# Antibody variants against a molybdopterin synthase sulfur carrier subunit

The target was the bacterial molybdopterin synthase sulfur carrier subunit.

Target sequence: MTRVAFLIPAALRPLAEGRSRLHVDVPRGSPSLGEALDALWALYPGIRDRVLTEQGEVRPHVNVFVGTESSRWSGGLATPVPEGAEISILPAVSGG

Starting antibody Fv, numbered sequentially along each chain: VH: QVQLQESGPGLVKPSETLSLTCTVSGFSLTGYDWHWVRQAPGKGLEWLGVIDPSGAAAYNTPFTSRLTISVDTSKNQFSLKLSSVTAADTAVYYCARGDLRGDYHWGQGTLVTVSS VL: EIVLTQSPDFQSVTPKEKVTITCRASQSIEDDLHWYQQKPDQSPKLLIKHASELQSGIPSRFSGSGSGTDFTLTINSLEAEDAATYYCQQDDKDPFTFGQGTKLEIK

A model of the two together, with the target as the first chain:
């Protein structure tokens, strides 16, 4: 089990029972970001389509951070997720 | 440095709409949640609501019928409209930036008085 | 909605004494509890976030503890400049809420 926290922007909170932080136990000892997100969708399935395309890729206008680093620069869904990681789901910043 | 500046009329007549704008400088609105909080004279802090840059808002329960928060990302501003005001709505109104990690940066506040 | 109840509402305190302010949440908010100081005619100033994380520039005489429903702000060796109103605030769940405030005065 790897415990993580998902940081939820206001746009997604209605799909997460109004919570801004979701503490989730991932049933893996060394999960990838994809596996951590699978645990999130299992609890809050409505969030998945806001983050992923039908092909299972992160949407171009969404950034998923592990800590302070965008997963786009660290291996995408293969990005390692350490114990106690904070995973942010944010709109992509225009122009940069 | 992030700077937040509340602006709007300081005096509003009863039954009218209180309208305020928060202008943000130093940072883009994207990546943060944007809050309105008020404080009646001599009273405590009261959270009014929040908006994110996509326009999704949440309101404190007593205000759901009277309060609209909106955002204009092209102007780097967010706004508050509170309809049907009474003297009980006299307060200092603050805007604030929230970073989802418990860090909130507040404006200076602006007093709005509701009086005939 | 999550109600935060502070205790005491008011306290008159001698300088150099230890002050303890409590905040109780109506349901668990884990560590999503923040403490603010507010002086007359000023914006609230963040002292502590996530129950125990002291903010940069805040004197080390301030500390916070707790999790779940019971939280404490402590001022070790009160100074005259600490006379203010203190608020707890939660951001675990919408709507965000504040405690009713605790006013500290110097004897």
């Amino acid at each position: 089990m790897t415990r993580v926290a998902f940081l939820i922007p206001a746009a997604l909170r209605p799909l997460a029972e109004g919570r801004s932080r979701l503490h989730v136990d991932v049933p893996r000892g060394s999960p990838s970001l994809g596996e951590a997100l699978d645990a999130l969708w299992a609890l809050y399935p409505g969030i998945r389509d806001r983050v992923l395309t039908e092909q299972g890729e992160v949407r171009p206008h969404v950034n998923v951070f592990v800590g302070t680093e965008s997963s786009r620069w660290s291996g995408g869904l293969a990005t390692p997720v350490p114990e106690g990681a904070e995973i942010s789901i944010l709109p992509a910043v225009s122009g940069g | 440095q992030v700077q937040l500046q509340e602006s709007g009329p300081g005096l509003v007549k009863p039954s009218e709409t209180l309208s305020l704008t928060c202008t943000v400088s130093g940072f883009s609105l994207t990546g943060y949640d944007w809050h309105w909080v008020r404080q009646a004279p001599g009273k405590g802090l009261e959270w009014l609501g929040v908006i994110d840059p996509s326009g999704a808002a949440a309101y404190n329960t007593p205000f759901t019928s009277r309060l609209t928060i909106s955002v204009d990302t092209s102007k780097n501003q967010f706004s508050l409209k509170l309809s049907s005001v009474t003297a009980a709505d006299t307060a200092v109104y603050y805007c604030a930036r929230g970073d989802l990690r418990g860090d909130y940066h507040w404006g200076q506040g602006t007093l709005v008085t509701v009086s005939s | 909605e999550i109600v935060l109840t502070q205790s005491p509402d008011f306290q008159s305190v001698t300088p150099k004494e230890k002050v303890t302010i409590t905040c109780r949440a109506s349901q668990s908010i884990e560590d999503d509890l923040h403490w603010y100081q507010q002086k007359p005619d000023q914006s609230p100033k963040l002292l502590i976030k996530h129950a125990s994380e002291l903010q940069s520039g805040i004197p080390s005489r301030f500390s916070g503890s707790g999790s779940g429903t019971d939280f404490t702000l402590t001022i070790n060796s009160l100074e005259a400049e600490d006379a203010a109103t203190y608020y707890c605030q939660q951001d675990d769940k919408d709507p965000f809420t504040f405690g009713q405030g605790t006013k500290l005065e110097i004897k």

All structures, and every effect of a change on binding, were computed rather than measured.

## Round 1: VL H50E and D92E

Predicted affinity after VL H50E and D92E stood about level with that of the starting design, which remained the reference. VL E50 formed a salt bridge with target R21 but lay near the like charge of target E86. VL E92 kept a backbone hydrogen bond to target S20 and lost the salt bridge to R19. Gains and losses may have cancelled.

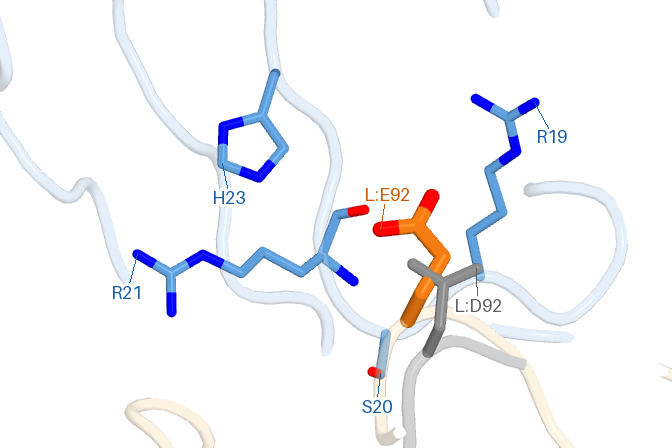
VL D92E is shown with the old side chain in gray, the new one in orange, and target R19, S20, R21 and H23 in blue. Only one of the repeated predictions is pictured each time, with dashes for its possible hydrogen bonds; the discussion ignores those that don't recur across predictions.

## Round 2: VH D33E

Introducing VH D33E gave tighter predicted binding, and this variant became the reference. Glutamate preserved the salt bridge to target R13 and added a hydrogen bond to the backbone of target A10. Its longer reach apparently outweighed the loss of a hydrogen bond from VH D52 to target A11 and a salt bridge from VL E30 to target R3.

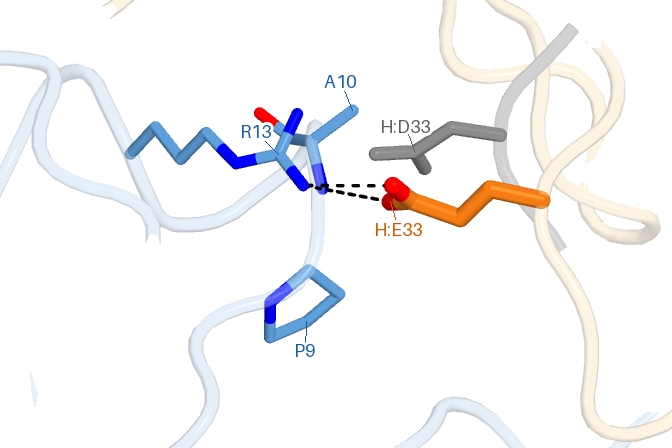
VH D33E is shown beside target P9, A10 and R13.

## Round 3: VL E30L

VL E30L made no clear difference to modelled complex formation and was set aside. Glutamate had formed a salt bridge with target R19, whereas leucine only grazed target H23, suggesting that this bridge contributed little overall.

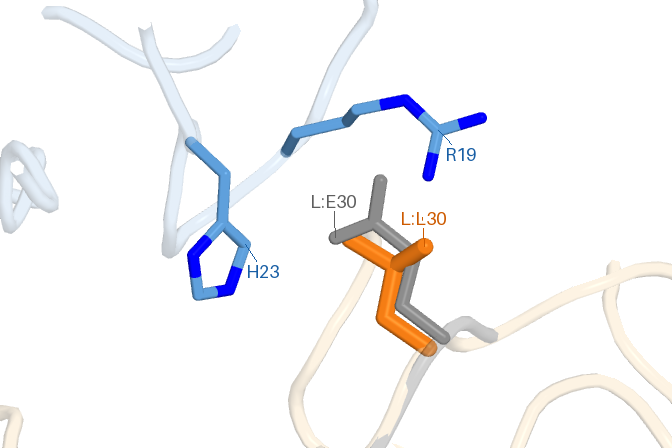
VL E30L is shown with target R19 and H23.

## Round 4: VH R101I and VL D32Y

After VH R101I and VL D32Y, computed affinity fell below that of the reference, and neither was kept. The arginine had rested against target L7, paired with E86 and hydrogen-bonded to the backbone of G67. Isoleucine, shorter and nonpolar, made only glancing contact. VL Y32 gained hydrogen bonds to target R21 and H23, while VL H50 lost its contact with R21. Removing the arginine was the likelier cause, although the changes were not separated.

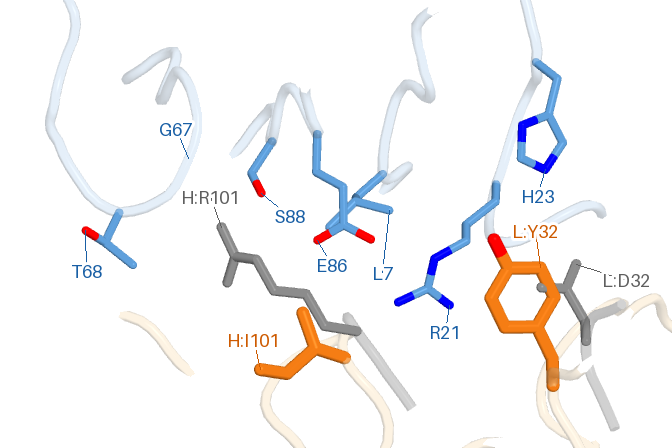
VH R101I and VL D32Y are shown among target L7, R21, H23, G67, E86 and S88.

## Round 5: VL E30D and D94L

When VL E30D and D94L were introduced, predicted binding loosened, so the reference stayed. VL D30 retained the salt bridge to target R19 and added contact with H23. VL L94 kept the backbone hydrogen bond to target G18 but could only lie against R13, without balancing its charge. That lost salt bridge was a plausible cause, though not one tested alone.

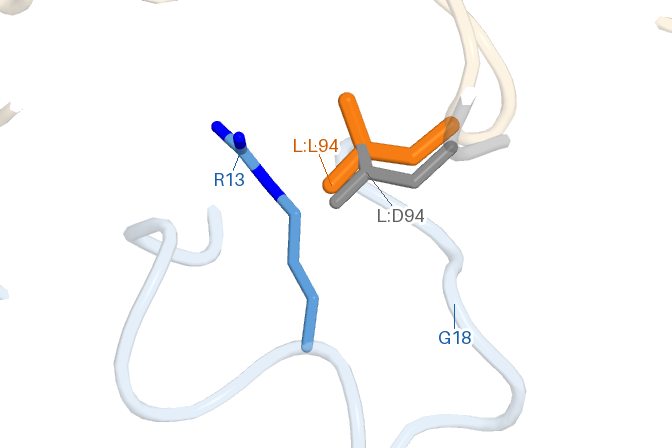
VL D94L is shown with target R13 and G18.

## Round 6: VH V50W

The computed consequence of VH V50W was a large loss in binding, and valine was retained. Valine had only brushed target A10 and R13, yet with tryptophan the complex could not be modelled reliably. The bulky ring may have lacked room beside this target helix.

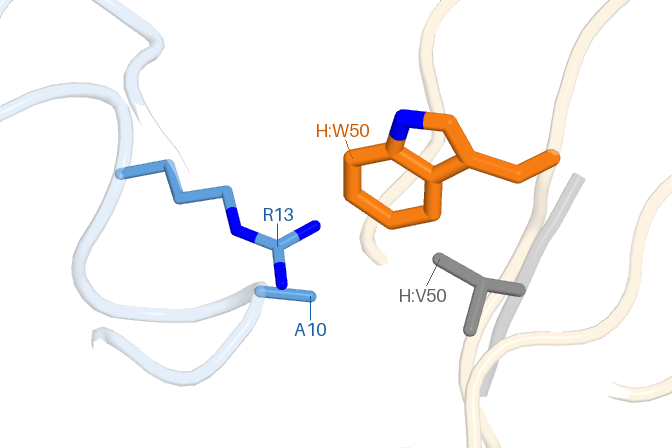
VH V50W is shown with target A10 and R13.

## Round 7: VL K93D

Predicted affinity after VL K93D stood below that of the reference, and the change was dropped. Lysine had lain against target G18, while aspartate lay against R19. Elsewhere, VL E30 gained a salt bridge to target R3, and VL F96 met target S20. These contacts did not explain the decline.

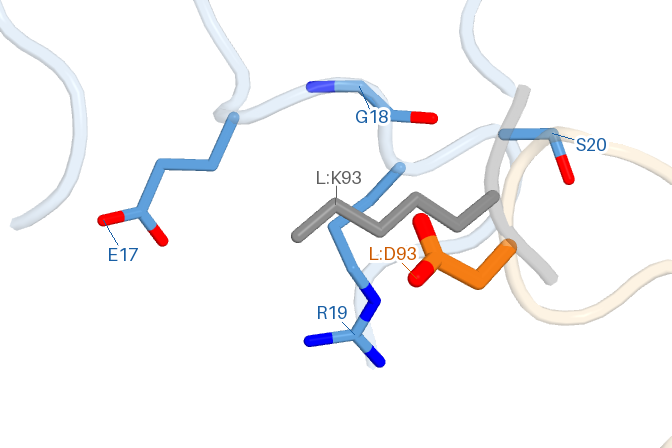
VL K93D is shown along target E17, G18, R19 and S20.

## Round 8: VL D94Q and F96Y

With VL D94Q and F96Y introduced, modelled binding held about steady, and the reference was unchanged. Glutamine replaced the salt bridge to target R13 with a hydrogen bond and kept the backbone link to G18. Where phenylalanine had simply leaned on target R13, tyrosine hydrogen-bonded to R13 and S20. The new bonds may have offset the missing charge and a lost contact between VH S54 and target P91.

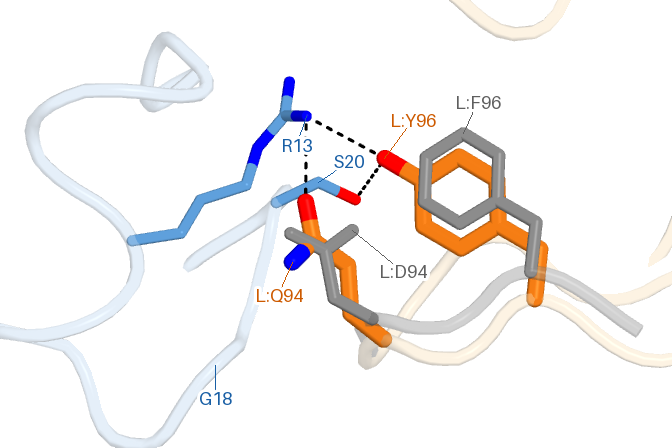
VL D94Q and F96Y are shown with target R13, G18 and S20.

## Round 9: VL E30Y and D92N

VL E30Y and D92N brought a predicted gain in complex formation, and both entered the reference. Each gave up a salt bridge to target R19. Tyrosine settled against target H23, while asparagine kept the backbone link to target S20 and hydrogen-bonded to R19 and the backbone of R21.

Further hydrogen bonds joined the VH L100 backbone to target R21, VL Q27 to target R19, and VL D32 to target H23. A closer fit along this stretch seemed to matter more than charge pairing, but neither change could be credited alone.

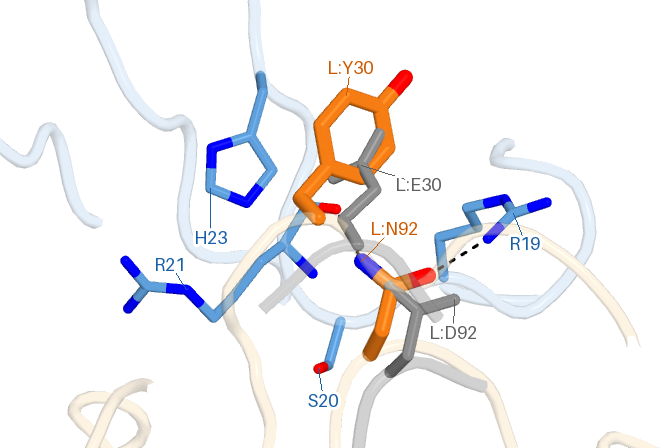
VL D92N and E30Y are shown with target R19, S20, R21 and H23.

## Round 10: VL N92V

Expected affinity after VL N92V roughly matched that of the reference, which kept asparagine. Valine lost the hydrogen bond to target R19, as did VL Q27, but its backbone bonded to target S20 and R21. Recognition here appeared to rest mainly on the main chain.

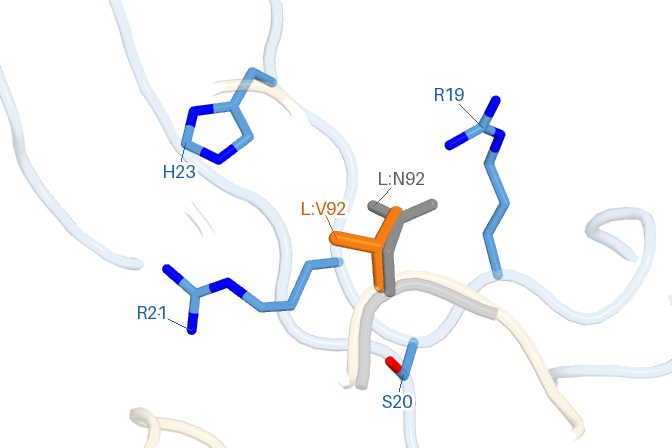
VL N92V is shown beside target R19, S20, R21 and H23.

## Round 11: VH R101N

Introducing VH R101N led to far looser predicted binding, so arginine stayed. Asparagine scarcely reached the target, forfeiting the salt bridge to its E86, the hydrogen bonds to G67 and S88, and close contact with L7. New hydrogen bonds from VL H50 to target R21 and E86 did not compensate. This single change pointed to the arginine's length and positive charge as an anchor of the interface.

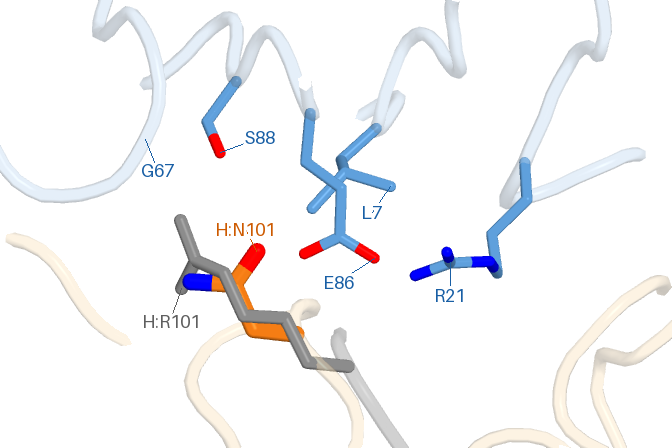
VH R101N is shown among target L7, R21, G67, E86 and S88.

## Round 12: VH A58N

For VH A58N, the modelled consequence was a large gain in binding, and the variant became the reference. Alanine had made no lasting target contact, whereas asparagine hydrogen-bonded to the backbone of target A10, probably securing the helix already held by VH E33. Elsewhere, VH L100 and VL N92 gained contacts with target S20, and VL D32 with target H23, while VL Q27 and N92 lost their hydrogen bonds to target R19.

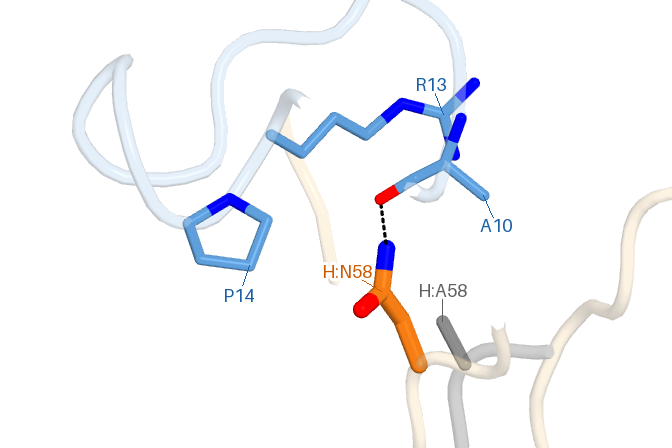
VH A58N is shown with target A10, R13 and P14.

## Round 13: VH T30M

Computed affinity after VH T30M stood about level with that of the reference, and the change was not carried forward. Methionine lay against target V93, which threonine had hardly reached. Nonpolar contact so near the end of the target chain seemed to add little.

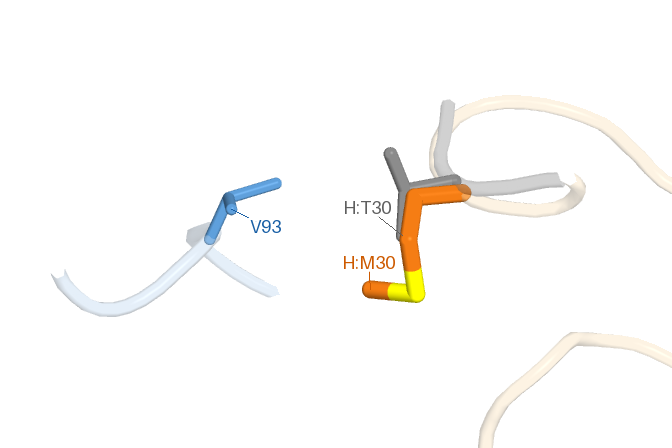
VH T30M is shown with target V93.

## Round 14: VH N58D

When VH N58D was introduced, predicted binding weakened, and asparagine was retained. The hydrogen bond to target A10 disappeared, as did contacts from VH L100 and VL N92 to target S20. Aspartate resembles asparagine in size but cannot donate a hydrogen bond to a backbone carbonyl. Alanine's side chain cannot either, so both comparisons suggested a need for a donor.

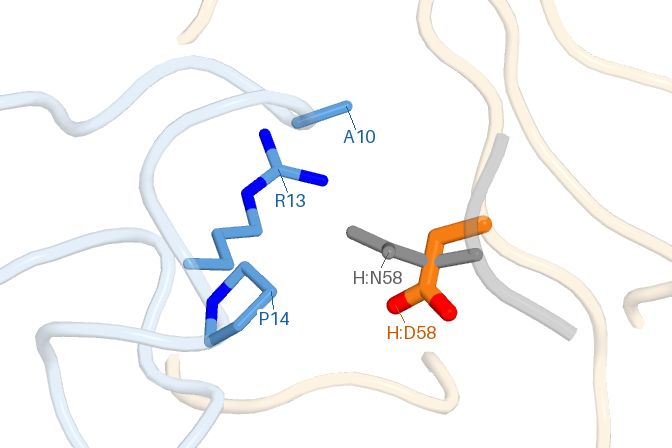
VH N58D is shown beside target A10, R13 and P14.

## Round 15: VL N92T

VL N92T had little consequence for predicted complex formation and left the reference in place. Threonine preserved the main-chain bonds to target S20 and R21 and added a side-chain bond to the R21 backbone. As with valine, the backbone pairing seemed to count most.

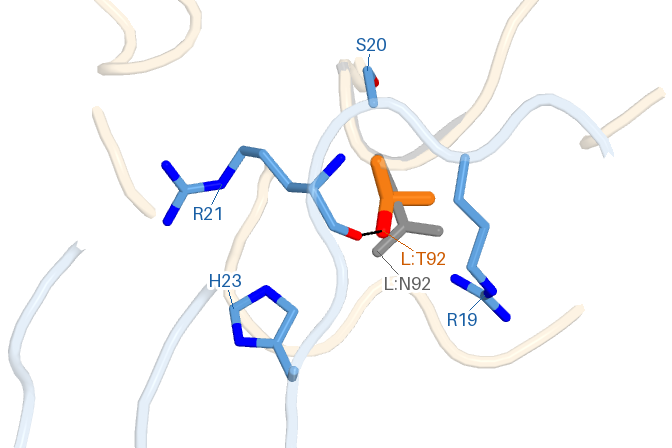
VL N92T is shown with target R19, S20, R21 and H23.

## The final design

The best design combined VH D33E and A58N with VL E30Y and D92N. Its interface was modelled with confidence, and its predicted binding was far better than that of the start.

Final sequence: VH: QVQLQESGPGLVKPSETLSLTCTVSGFSLTGYEWHWVRQAPGKGLEWLGVIDPSGAANYNTPFTSRLTISVDTSKNQFSLKLSSVTAADTAVYYCARGDLRGDYHWGQGTLVTVSS VL: EIVLTQSPDFQSVTPKEKVTITCRASQSIYDDLHWYQQKPDQSPKLLIKHASELQSGIPSRFSGSGSGTDFTLTINSLEAEDAATYYCQQDNKDPFTFGQGTKLEIK

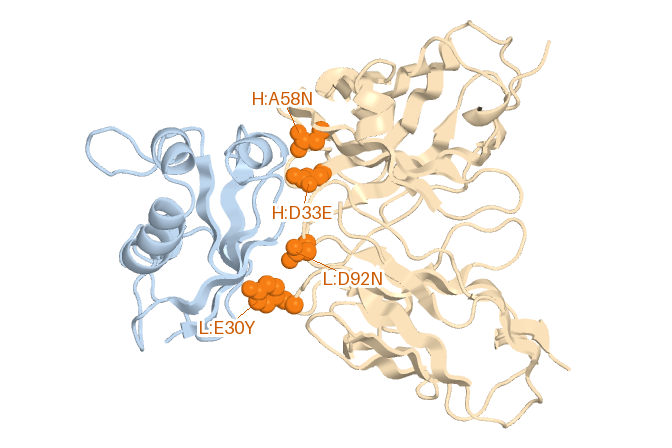
The whole complex is shown with the target in pale blue, the binder in pale orange, and the side chains that differ from the start as orange spheres.

## What the target wants from a binder

The predictions favored a long, positive arginine at VH 101, reaching target L7, G67, E86 and S88. At the target helix bearing A10 and R13, they favored glutamate at VH 33 and a hydrogen-bond donor, asparagine, at VH 58. Paired changes suggested that target R13 also preferred a polar partner at VL 94.

Along target G18 to H23, the models favored backbone pairing through VL 92 and 94, with lysine over aspartate at VL 93. Tyrosine at VL 30 was favored together with a neutral VL 92, where asparagine, valine and threonine served about equally.

The choices to avoid were a short, uncharged residue at VH 101, a bulky ring at VH 50, and an acid at VH 58 or VL 93. Despite the target's many arginines, extra negative charge did not improve predicted binding, whose gains came with well-placed hydrogen bonds to the target backbone.